A nanobody against a Methylobacterium DUF1476 domain-containing protein

The target is a DUF1476 domain-containing protein from Methylobacterium, or possibly one domain of it.

Target sequence: MLKAFEERERAAELLFVRGEEMRFAAHCYAVRSLAAYAMRKLGVDGQTSEAYARALIATLIEGVADDEALITRVQADLAANGVDVPLAELRIELMRSTAQTAGAAGLMSAELNQSSRSQPVV

Starting nanobody, numbered sequentially along the chain: QVQLVESGGGLVQAGGSLRLSCAASERTIRFLSMGWFRQAPGKEREFVAAIDPLGDLTDYADSVKGRFTISRDNNKNTISLQMNSLKPEDTAVYYCAAARSLLGIRSEKNYDHWGQGTQVTVSS

This is the structural model for those sequences.
């Protein structure tokens, strides 16, 4: 009885940690997509675009503030290189990338439900 | 506050080499782009080289390309400028600077923190 309760509690803790890791990874992918969007406006090659994305993600890993701080930094980087992009445009692009990650998760959920639904209940 | 201290300047013969170093007081410098600028007597300060926070990208003024190499060691919070094949025209005070932009930056207006400078004199 007590051992089974402790095992369920531990399992719930592991699922929570995995959920947080997946959310952070999804956020990194969204930020990576924003970086690629911005670097296309500069017309830079793939090596430069990837280096920028890595640098931006490094600031995220080290506990940089919210999404507004990230898009403000991207805007400043573009402006420093002669390209003016409104914050609203960058915000929309980050939201789009985030929604695509959420959409992919929803698609996975739908596939699991579809698999469950196709199994006969006896 | 971030403090930047340059070292390694001095007198050298034309064709010689020098290595400048820039030490930063805080680890937060590792998230900053770093640059070297120089100012000769009677001239405006000019861009020399820049490096992004991770050291993946570098940029150089045309006048130093192929002769100067910028590098950084984020574990030691230092930025270096290896200057080879020095010319009398390279004589100047050299400044280390830091910017929050993640791309290499040529304009000094985008740099928030500056060192005091180190003199480089190249004799004929």
């Amino acid at each position: 009885m007590l051992k089974a309760f402790e095992e369920r509690e531990r399992a719930a803790e592991l699922l929570f940690v995995r959920g947080e890791e997946m959310r952070f990874a999804a956020h990194c992918y969204a930020v990576r997509s924003l970086a690629a969007y911005a670097m296309r406006k500069l017309g830079v090659d793939g090596q430069t675009s990837e280096a920028y994305a890595r640098a931006l993600i490094a600031t995220l890993i080290e506990g940089v503030a919210d999404d507004e701080a990230l898009i403000t930094r991207v805007q400043a980087d573009l402006a420093a290189n002669g390209v003016d992009v409104p914050l609203a445009e960058l915000r929309i692009e980050l939201m789009r990338s985030t929604a695509q990650t959420a959409g992919a998760a929803g698609l996975m959920s739908a596939e699991l439900n579809q698999s469950s639904r196709s199994q006969p209940v006896v | 506050q971030v403090q930047l201290v340059e070292s390694g300047g001095g007198l050298v013969q034309a064709g010689g080499s020098l290595r400048l170093s820039c030490a930063a007081s805080e680890r937060t410098i590792r998230f900053l782009s770093m640059g070297w600028f120089r100012q000769a007597p009677g001239k405006e300060r000019e861009f020399v080289a820049a490096i992004d926070p991770l050291g993946d990208l570098t940029d150089y003024a045309d006048s130093v390309k192929g002769r100067f190499t910028i590098s950084r060691d984020n574990n030691k919070n230092t930025i270096s400028l290896q200057m080879n094949s020095l010319k009398p025209e390279d004589t100047a005070v050299y400044y280390c600077a830091a910017a929050r932009s993640l791309l290499g930056i040529r304009s000094e207006k985008n740099y928030d923190h500056w060192g005091q400078g180190t003199q480089v004199t190249v004799s004929s």

All structures here are models, and every effect on binding comes from a computed interface score rather than an experiment.

Candidate 1 makes two swaps in CDR1 of the starting nanobody, p.Phe31His and p.Leu32Tyr, and predicted affinity increases. Phe31 lies against the target's Ala58, Thr59 and Glu62. His31 rests on Thr59, Glu62 and Val64, and adds a hydrogen bond to Glu62. Histidine keeps a flat ring while offering a polar group, which plausibly suits a surface containing a carboxylate. Binder position 32 has no stable target contact as either leucine or tyrosine. Elsewhere, the binder's Arg100 comes close to the similarly charged target Arg73. The new hydrogen bond is an appealing explanation for the gain, but the swaps arrive together and neither can take sole credit. Both carry forward into the template, the best design so far and the basis for each new candidate.

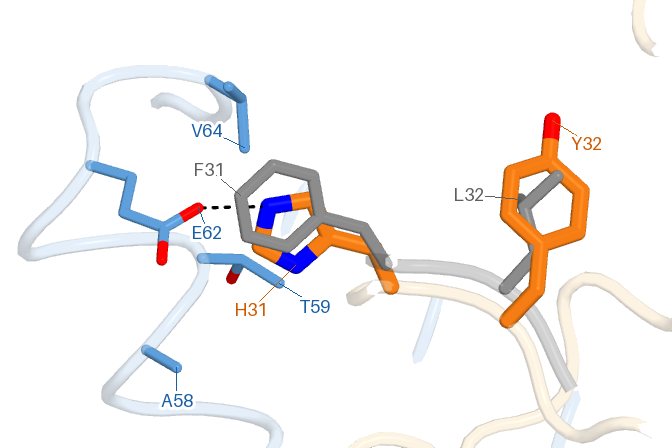
Binder swaps p.Phe31His and p.Leu32Tyr with target Ala58, Thr59, Glu62 and Val64, showing old side chains in gray, new ones in orange and target residues in blue. Throughout, dashed lines are the polar contacts of just the one model drawn; the text goes by what most predictions agree on, which may be fewer bonds.

Candidate 2 introduces p.Asn110Asp in CDR3 and ranks far better. Asn110 only grazes the target's Ala80, and Asp110 makes no lasting contact with the target. A backbone hydrogen bond from binder Arg100 to target Arg73 also disappears. These contacts do not explain so large a gain. The added negative charge might influence the shape or electrostatics of the loop, but that is conjecture. Asp110 joins the template.

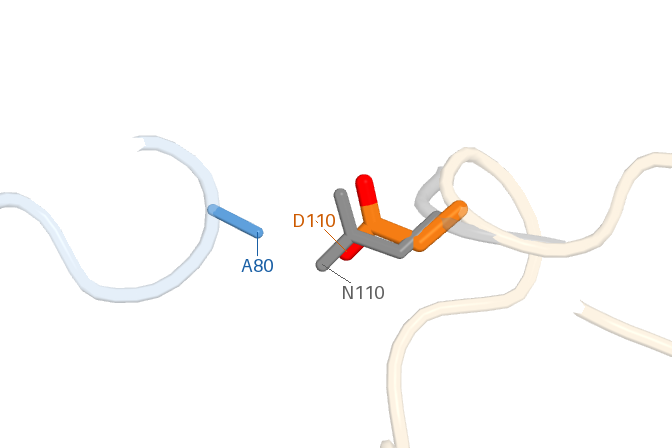
Binder swap p.Asn110Asp with target Ala80.

Candidate 3 carries p.Ser101Leu in CDR3, which is predicted to diminish binding sharply. The hydroxyl-bearing Ser101 forms a hydrogen bond with the target's Asp77, whereas Leu101 simply presses against Ala76 and Asp77. The binder's Leu103 gains backbone hydrogen bonds to target Asp77 and Asn81, while its Leu57 loses contact with target Gln47. The likely cost is that a carboxylate trades a small polar partner for a bulky hydrocarbon, and the new backbone bonds do not appear to compensate. The template keeps Ser101.

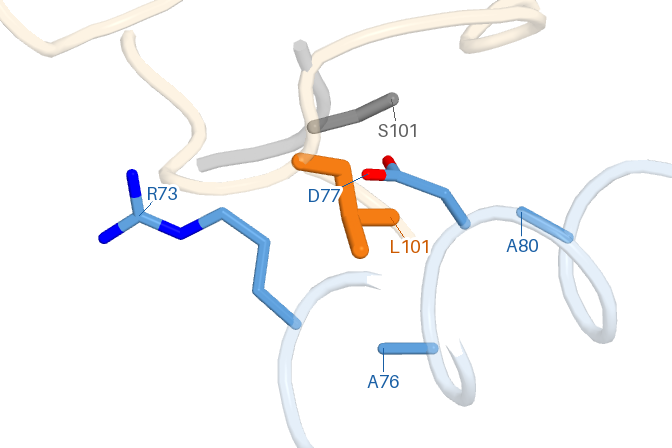
Binder swap p.Ser101Leu with target Arg73, Ala76, Asp77 and Ala80.

With p.Leu102Tyr in CDR3, candidate 4 is far inferior by the score. Leu102 nestles among the target's helical residues Tyr52, Ala55, Leu56 and Arg73, and its backbone hydrogen-bonds to Asp77. Tyr102 still reaches Tyr52, Ala55 and Arg73, but loses both the Leu56 contact and the bond to Asp77. Binder Pro53 also comes away from target Ala55, although the backbone bond between binder Arg100 and target Arg73 returns. A long, rigid ring with a polar tip probably cannot settle into the space that leucine occupies. Leu102 stays.

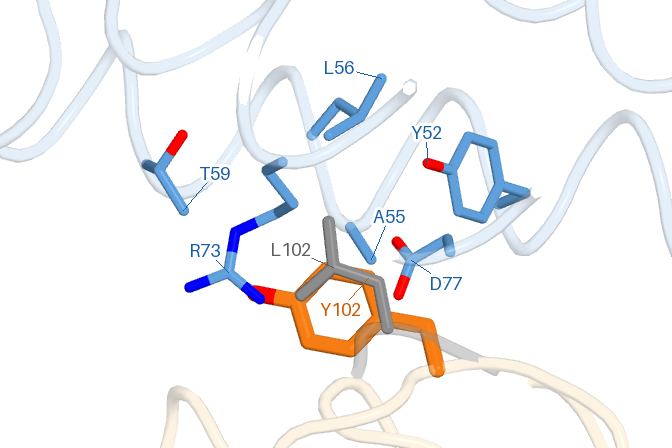
Binder swap p.Leu102Tyr with target Tyr52, Ala55, Leu56, Thr59, Arg73 and Asp77.

Candidate 5 reverses a charge in CDR3 with p.Arg100Glu, and predicted affinity is essentially unchanged. Arg100 makes only glancing contact with the target's Arg73, while Glu100 forms a salt bridge with it. Replacing a like-charge pair with an opposite-charge pair looks attractive, yet brings no clear benefit here. One possibility is that water competes well for these charges, leaving little net gain from pairing them. The template retains Arg100.

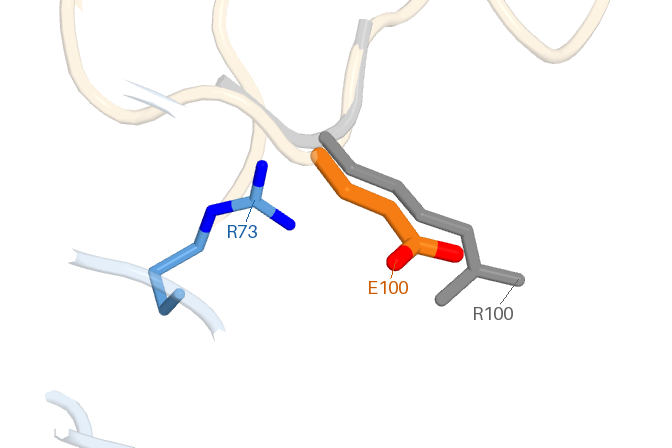
Binder swap p.Arg100Glu with target Arg73.

Candidate 6 has p.Asp56Glu in CDR2 and ranks about level with the template. Asp56 sits against the target's Ala51 and forms a salt bridge with Arg54. Glu56 preserves both interactions and also lies along Arg54. The site seems to accommodate an extra methylene when the carboxylate remains, without rewarding the added contact. Asp56 is kept.

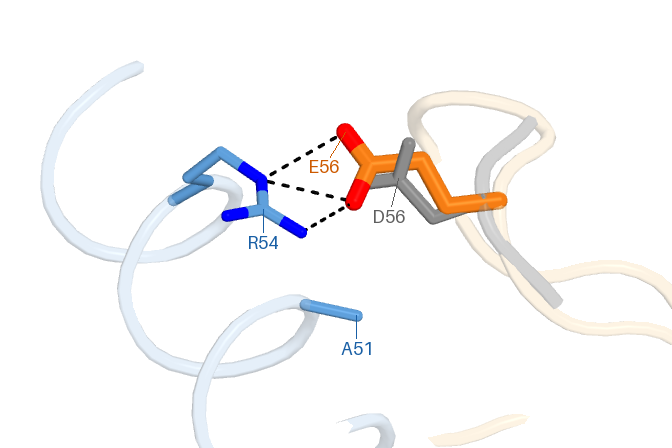
Binder swap p.Asp56Glu with target Ala51 and Arg54.

Candidate 7 combines p.Arg100Glu with p.Ser101Leu, and predicted affinity decreases steeply. In place of the faint contact made by Arg100, Glu100 makes a salt bridge and a backbone hydrogen bond to the target's Arg73. Leu101 again leans on target Ala76 and Asp77 without serine's hydrogen bond. Since the glutamate alone is neutral and the leucine alone is very costly, the leucine is the probable cause, and the bonds to Arg73 do not rescue it. Neither swap is adopted.

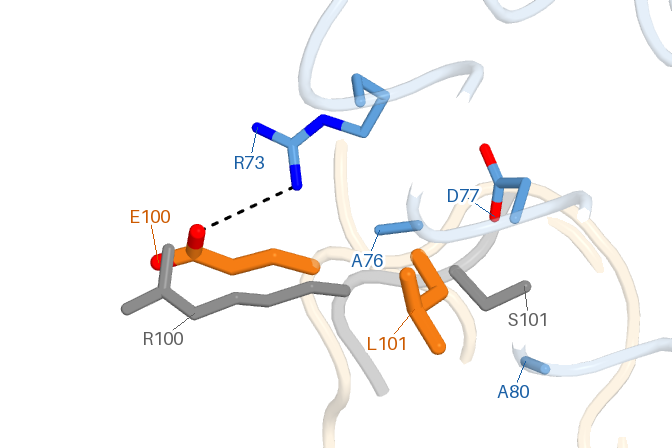
Binder swaps p.Arg100Glu and p.Ser101Leu with target Arg73, Ala76, Asp77 and Ala80.

Candidate 8 makes the CDR2 swap p.Asp56Asn and ranks far worse. The model no longer places the binder reliably, so there are no trustworthy new contacts to compare with those of Asp56 at target Ala51 and Arg54. Asparagine is close to aspartate in size but has no charge for a salt bridge. Together with the tolerance of glutamate, this suggests that negative charge matters more here than exact length. The template is unchanged.

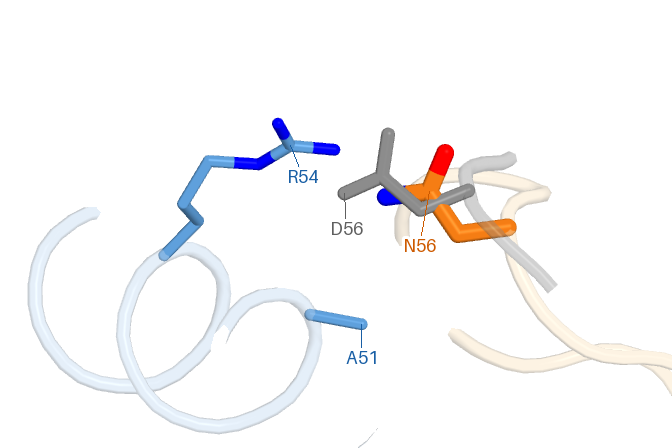
Binder swap p.Asp56Asn with target Ala51 and Arg54.

In candidate 9, p.Leu54Phe in CDR2 is predicted to diminish binding greatly. In the template, Leu54 lies on the target's Arg54 and Ala55. Phe54 keeps these contacts and extends to Ala58, and binder Arg100 regains its backbone bond to target Arg73. The added contacts do not account for the decline. The larger ring may fit awkwardly against this face of the helix, and touching more residues need not mean fitting them better. The binder keeps Leu54.

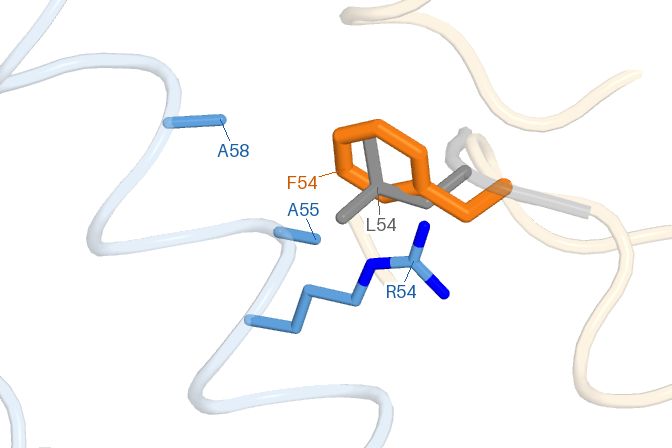
Binder swap p.Leu54Phe with target Arg54, Ala55 and Ala58.

Candidate 10 pairs p.Ser33Thr in CDR1 with p.Ser101Leu in CDR3, and the result is much inferior by the score. Neither serine nor threonine at binder position 33 holds a contact with the target. Leu101 once more exchanges the hydrogen bond to target Asp77 for packing against Ala76 and Asp77, while the backbone bond from binder Arg100 to target Arg73 reappears. The leucine is enough to explain the drop, so little can be said about Thr33 itself. Both serines remain in the template.

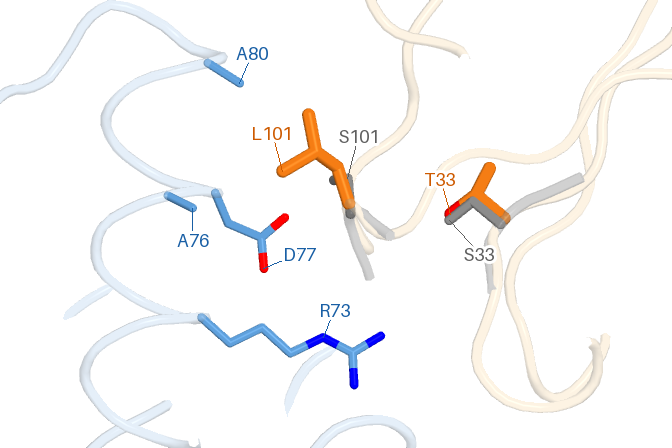
Binder swaps p.Ser33Thr and p.Ser101Leu with target Arg73, Ala76, Asp77 and Ala80.

Candidate 11 brings p.Leu102Ile to CDR3, and predicted affinity decreases by a wide margin. Ile102 meets the same target residues as leucine, namely Tyr52, Ala55, Leu56 and Arg73, and keeps the backbone bond to Asp77. The differences lie elsewhere: binder His31 and Arg100 gain backbone hydrogen bonds to target Arg73, binder Arg30 stops packing against target Glu62, and binder Leu57 leaves target Gln47. Isoleucine branches closer to the backbone, which may shift how the whole nanobody sits. Taken with the tyrosine result, this points to a need for leucine's particular shape, and Leu102 is retained.

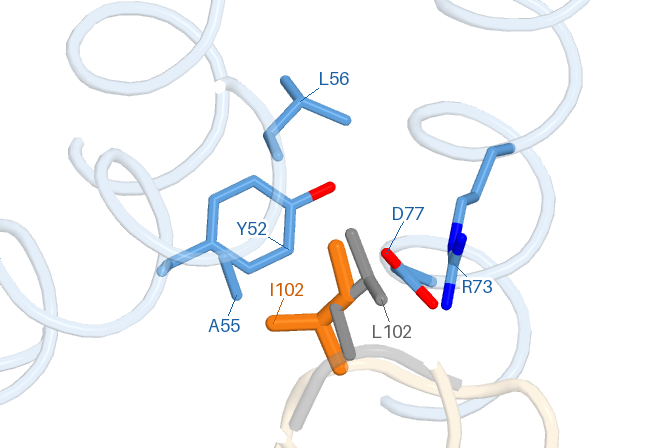
Binder swap p.Leu102Ile with target Tyr52, Ala55, Leu56, Arg73 and Asp77.

Candidate 12 contains p.Gly104Ile in CDR3, a swap predicted to boost binding. Neither Gly104 nor Ile104 has a persistent target contact, so direct interactions offer no explanation. Glycine is very flexible and isoleucine restricts the backbone, so the swap may help steady the neighboring stretch from Ser101 to Leu103, which does meet the target. Ile104 becomes part of the template.

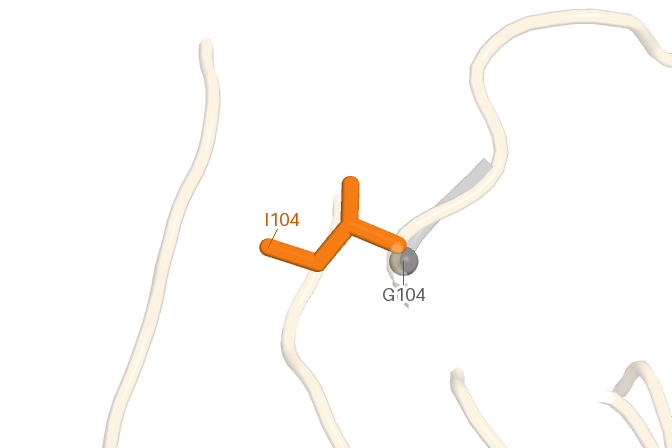
Binder swap p.Gly104Ile, with no target residue near enough to be drawn.

Candidate 13, with p.Leu103Gly in CDR3, ranks far below the template. Leu103 packs against the target's Met39 and Tyr52, whereas Gly103 only brushes Tyr52. Removing the side chain presumably leaves this hydrophobic patch uncovered, and may loosen the loop as well. Leu103 stays in place.

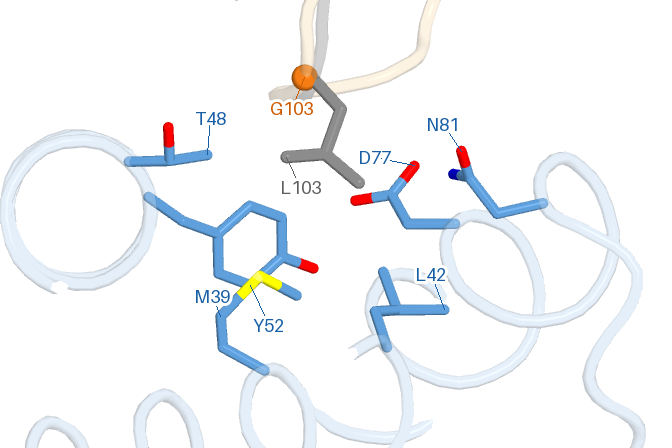
Binder swap p.Leu103Gly with target Met39, Leu42, Thr48, Tyr52, Asp77 and Asn81.

For candidate 14, p.Arg30Lys in CDR1 makes no appreciable difference to predicted affinity. Arg30 forms a salt bridge with the target's Glu62, and Lys30 both maintains that bridge and packs against the glutamate. Either long, positively charged side chain appears able to serve here. The template continues with Arg30.

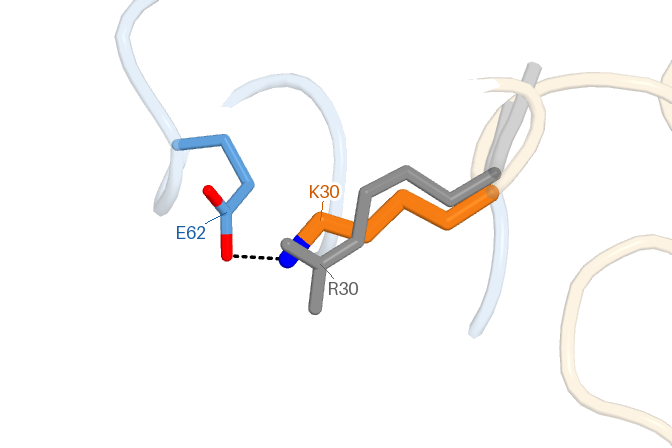
Binder swap p.Arg30Lys with target Glu62.

Candidate 15 joins p.His31Ser in CDR1 with p.Leu54Phe in CDR2 and is markedly inferior by the score. In the current template, His31 covers the target's Ala58, Thr59 and Glu62 and hydrogen-bonds to Glu62. Ser31 gives up all of this and makes a backbone hydrogen bond to target Arg73. Phe54 again adds target Ala58 to the Arg54 and Ala55 contacts, and binder Arg100 is no longer close to target Arg73. Losing the histidine ring may hurt, but the phenylalanine alone already causes a large decline, so the serine's share is unknown. Neither swap carries forward.

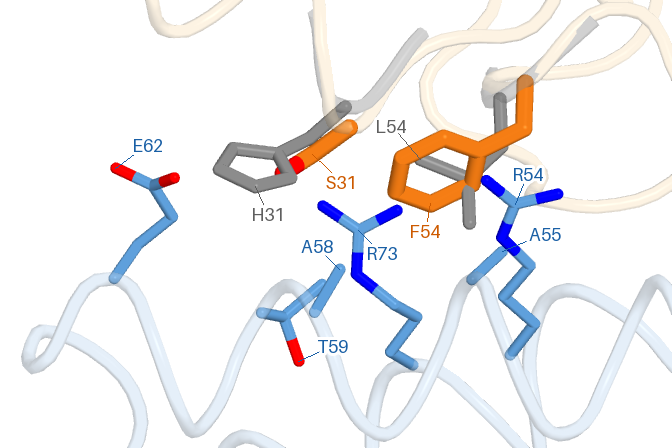
Binder swaps p.His31Ser and p.Leu54Phe with target Arg54, Ala55, Ala58, Thr59, Glu62 and Arg73.

Candidate 16 makes two CDR2 swaps, p.Pro53Tyr and p.Leu57Phe, and ranks much worse. In the template, Pro53 rests on the target's Ala55, and Leu57 on its Gln47, Thr48 and Ala51. With the two aromatic residues, the predicted docking is too uncertain to assign contacts. The rings may crowd the helix, or the loss of proline may reshape the loop, but the two swaps cannot be separated. The template keeps Pro53 and Leu57.

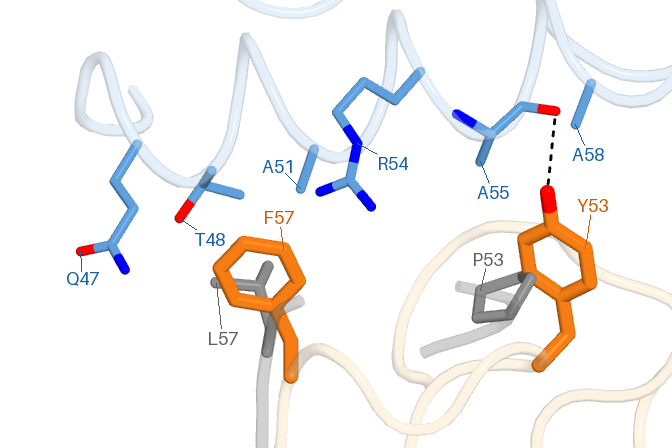
Binder swaps p.Pro53Tyr and p.Leu57Phe with target Gln47, Thr48, Ala51, Arg54, Ala55 and Ala58.

The best design overall is candidate 12, which carries p.Phe31His, p.Leu32Tyr, p.Gly104Ile and p.Asn110Asp. It ranks far better than the starting nanobody, and its interface is predicted with confidence.

Final sequence: QVQLVESGGGLVQAGGSLRLSCAASERTIRHYSMGWFRQAPGKEREFVAAIDPLGDLTDYADSVKGRFTISRDNNKNTISLQMNSLKPEDTAVYYCAAARSLLIIRSEKDYDHWGQGTQVTVSS

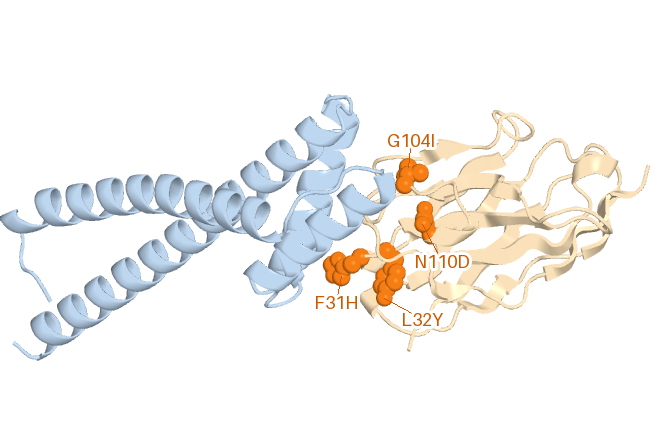
The final complex, with the target in pale blue, the binder in pale orange and the side chains that differ from the start as orange spheres.

Against this largely helical site, the predictions favor a CDR3 with a small hydrogen-bonding side chain followed by two leucines. Binder Ser101 pairs with target Asp77, Leu102 fits among target Tyr52, Ala55, Leu56 and Arg73, and Leu103 covers target Met39 and Tyr52. In CDR2, they favor an acid at position 56, either aspartate or glutamate, facing target Arg54, with the nonpolar Pro53, Leu54 and Leu57 along the helix. In CDR1, arginine or lysine at position 30 serves the target's Glu62, assisted by His31, whose benefit is seen only together with Tyr32. Ile104 and Asp110 are also favored despite having no stable target contact, so loop positions outside the contact surface deserve attention.

The predictions argue against leucine at binder position 101, tyrosine or isoleucine at 102, glycine at 103, a neutral amide at 56, phenylalanine at 54, and the aromatic pair at 53 and 57. Extra bonds to target Arg73 bring no evident gain, so the modelled interface is better served by preserving the fit of its leucines and its polar pairings with target Arg54, Glu62 and Asp77.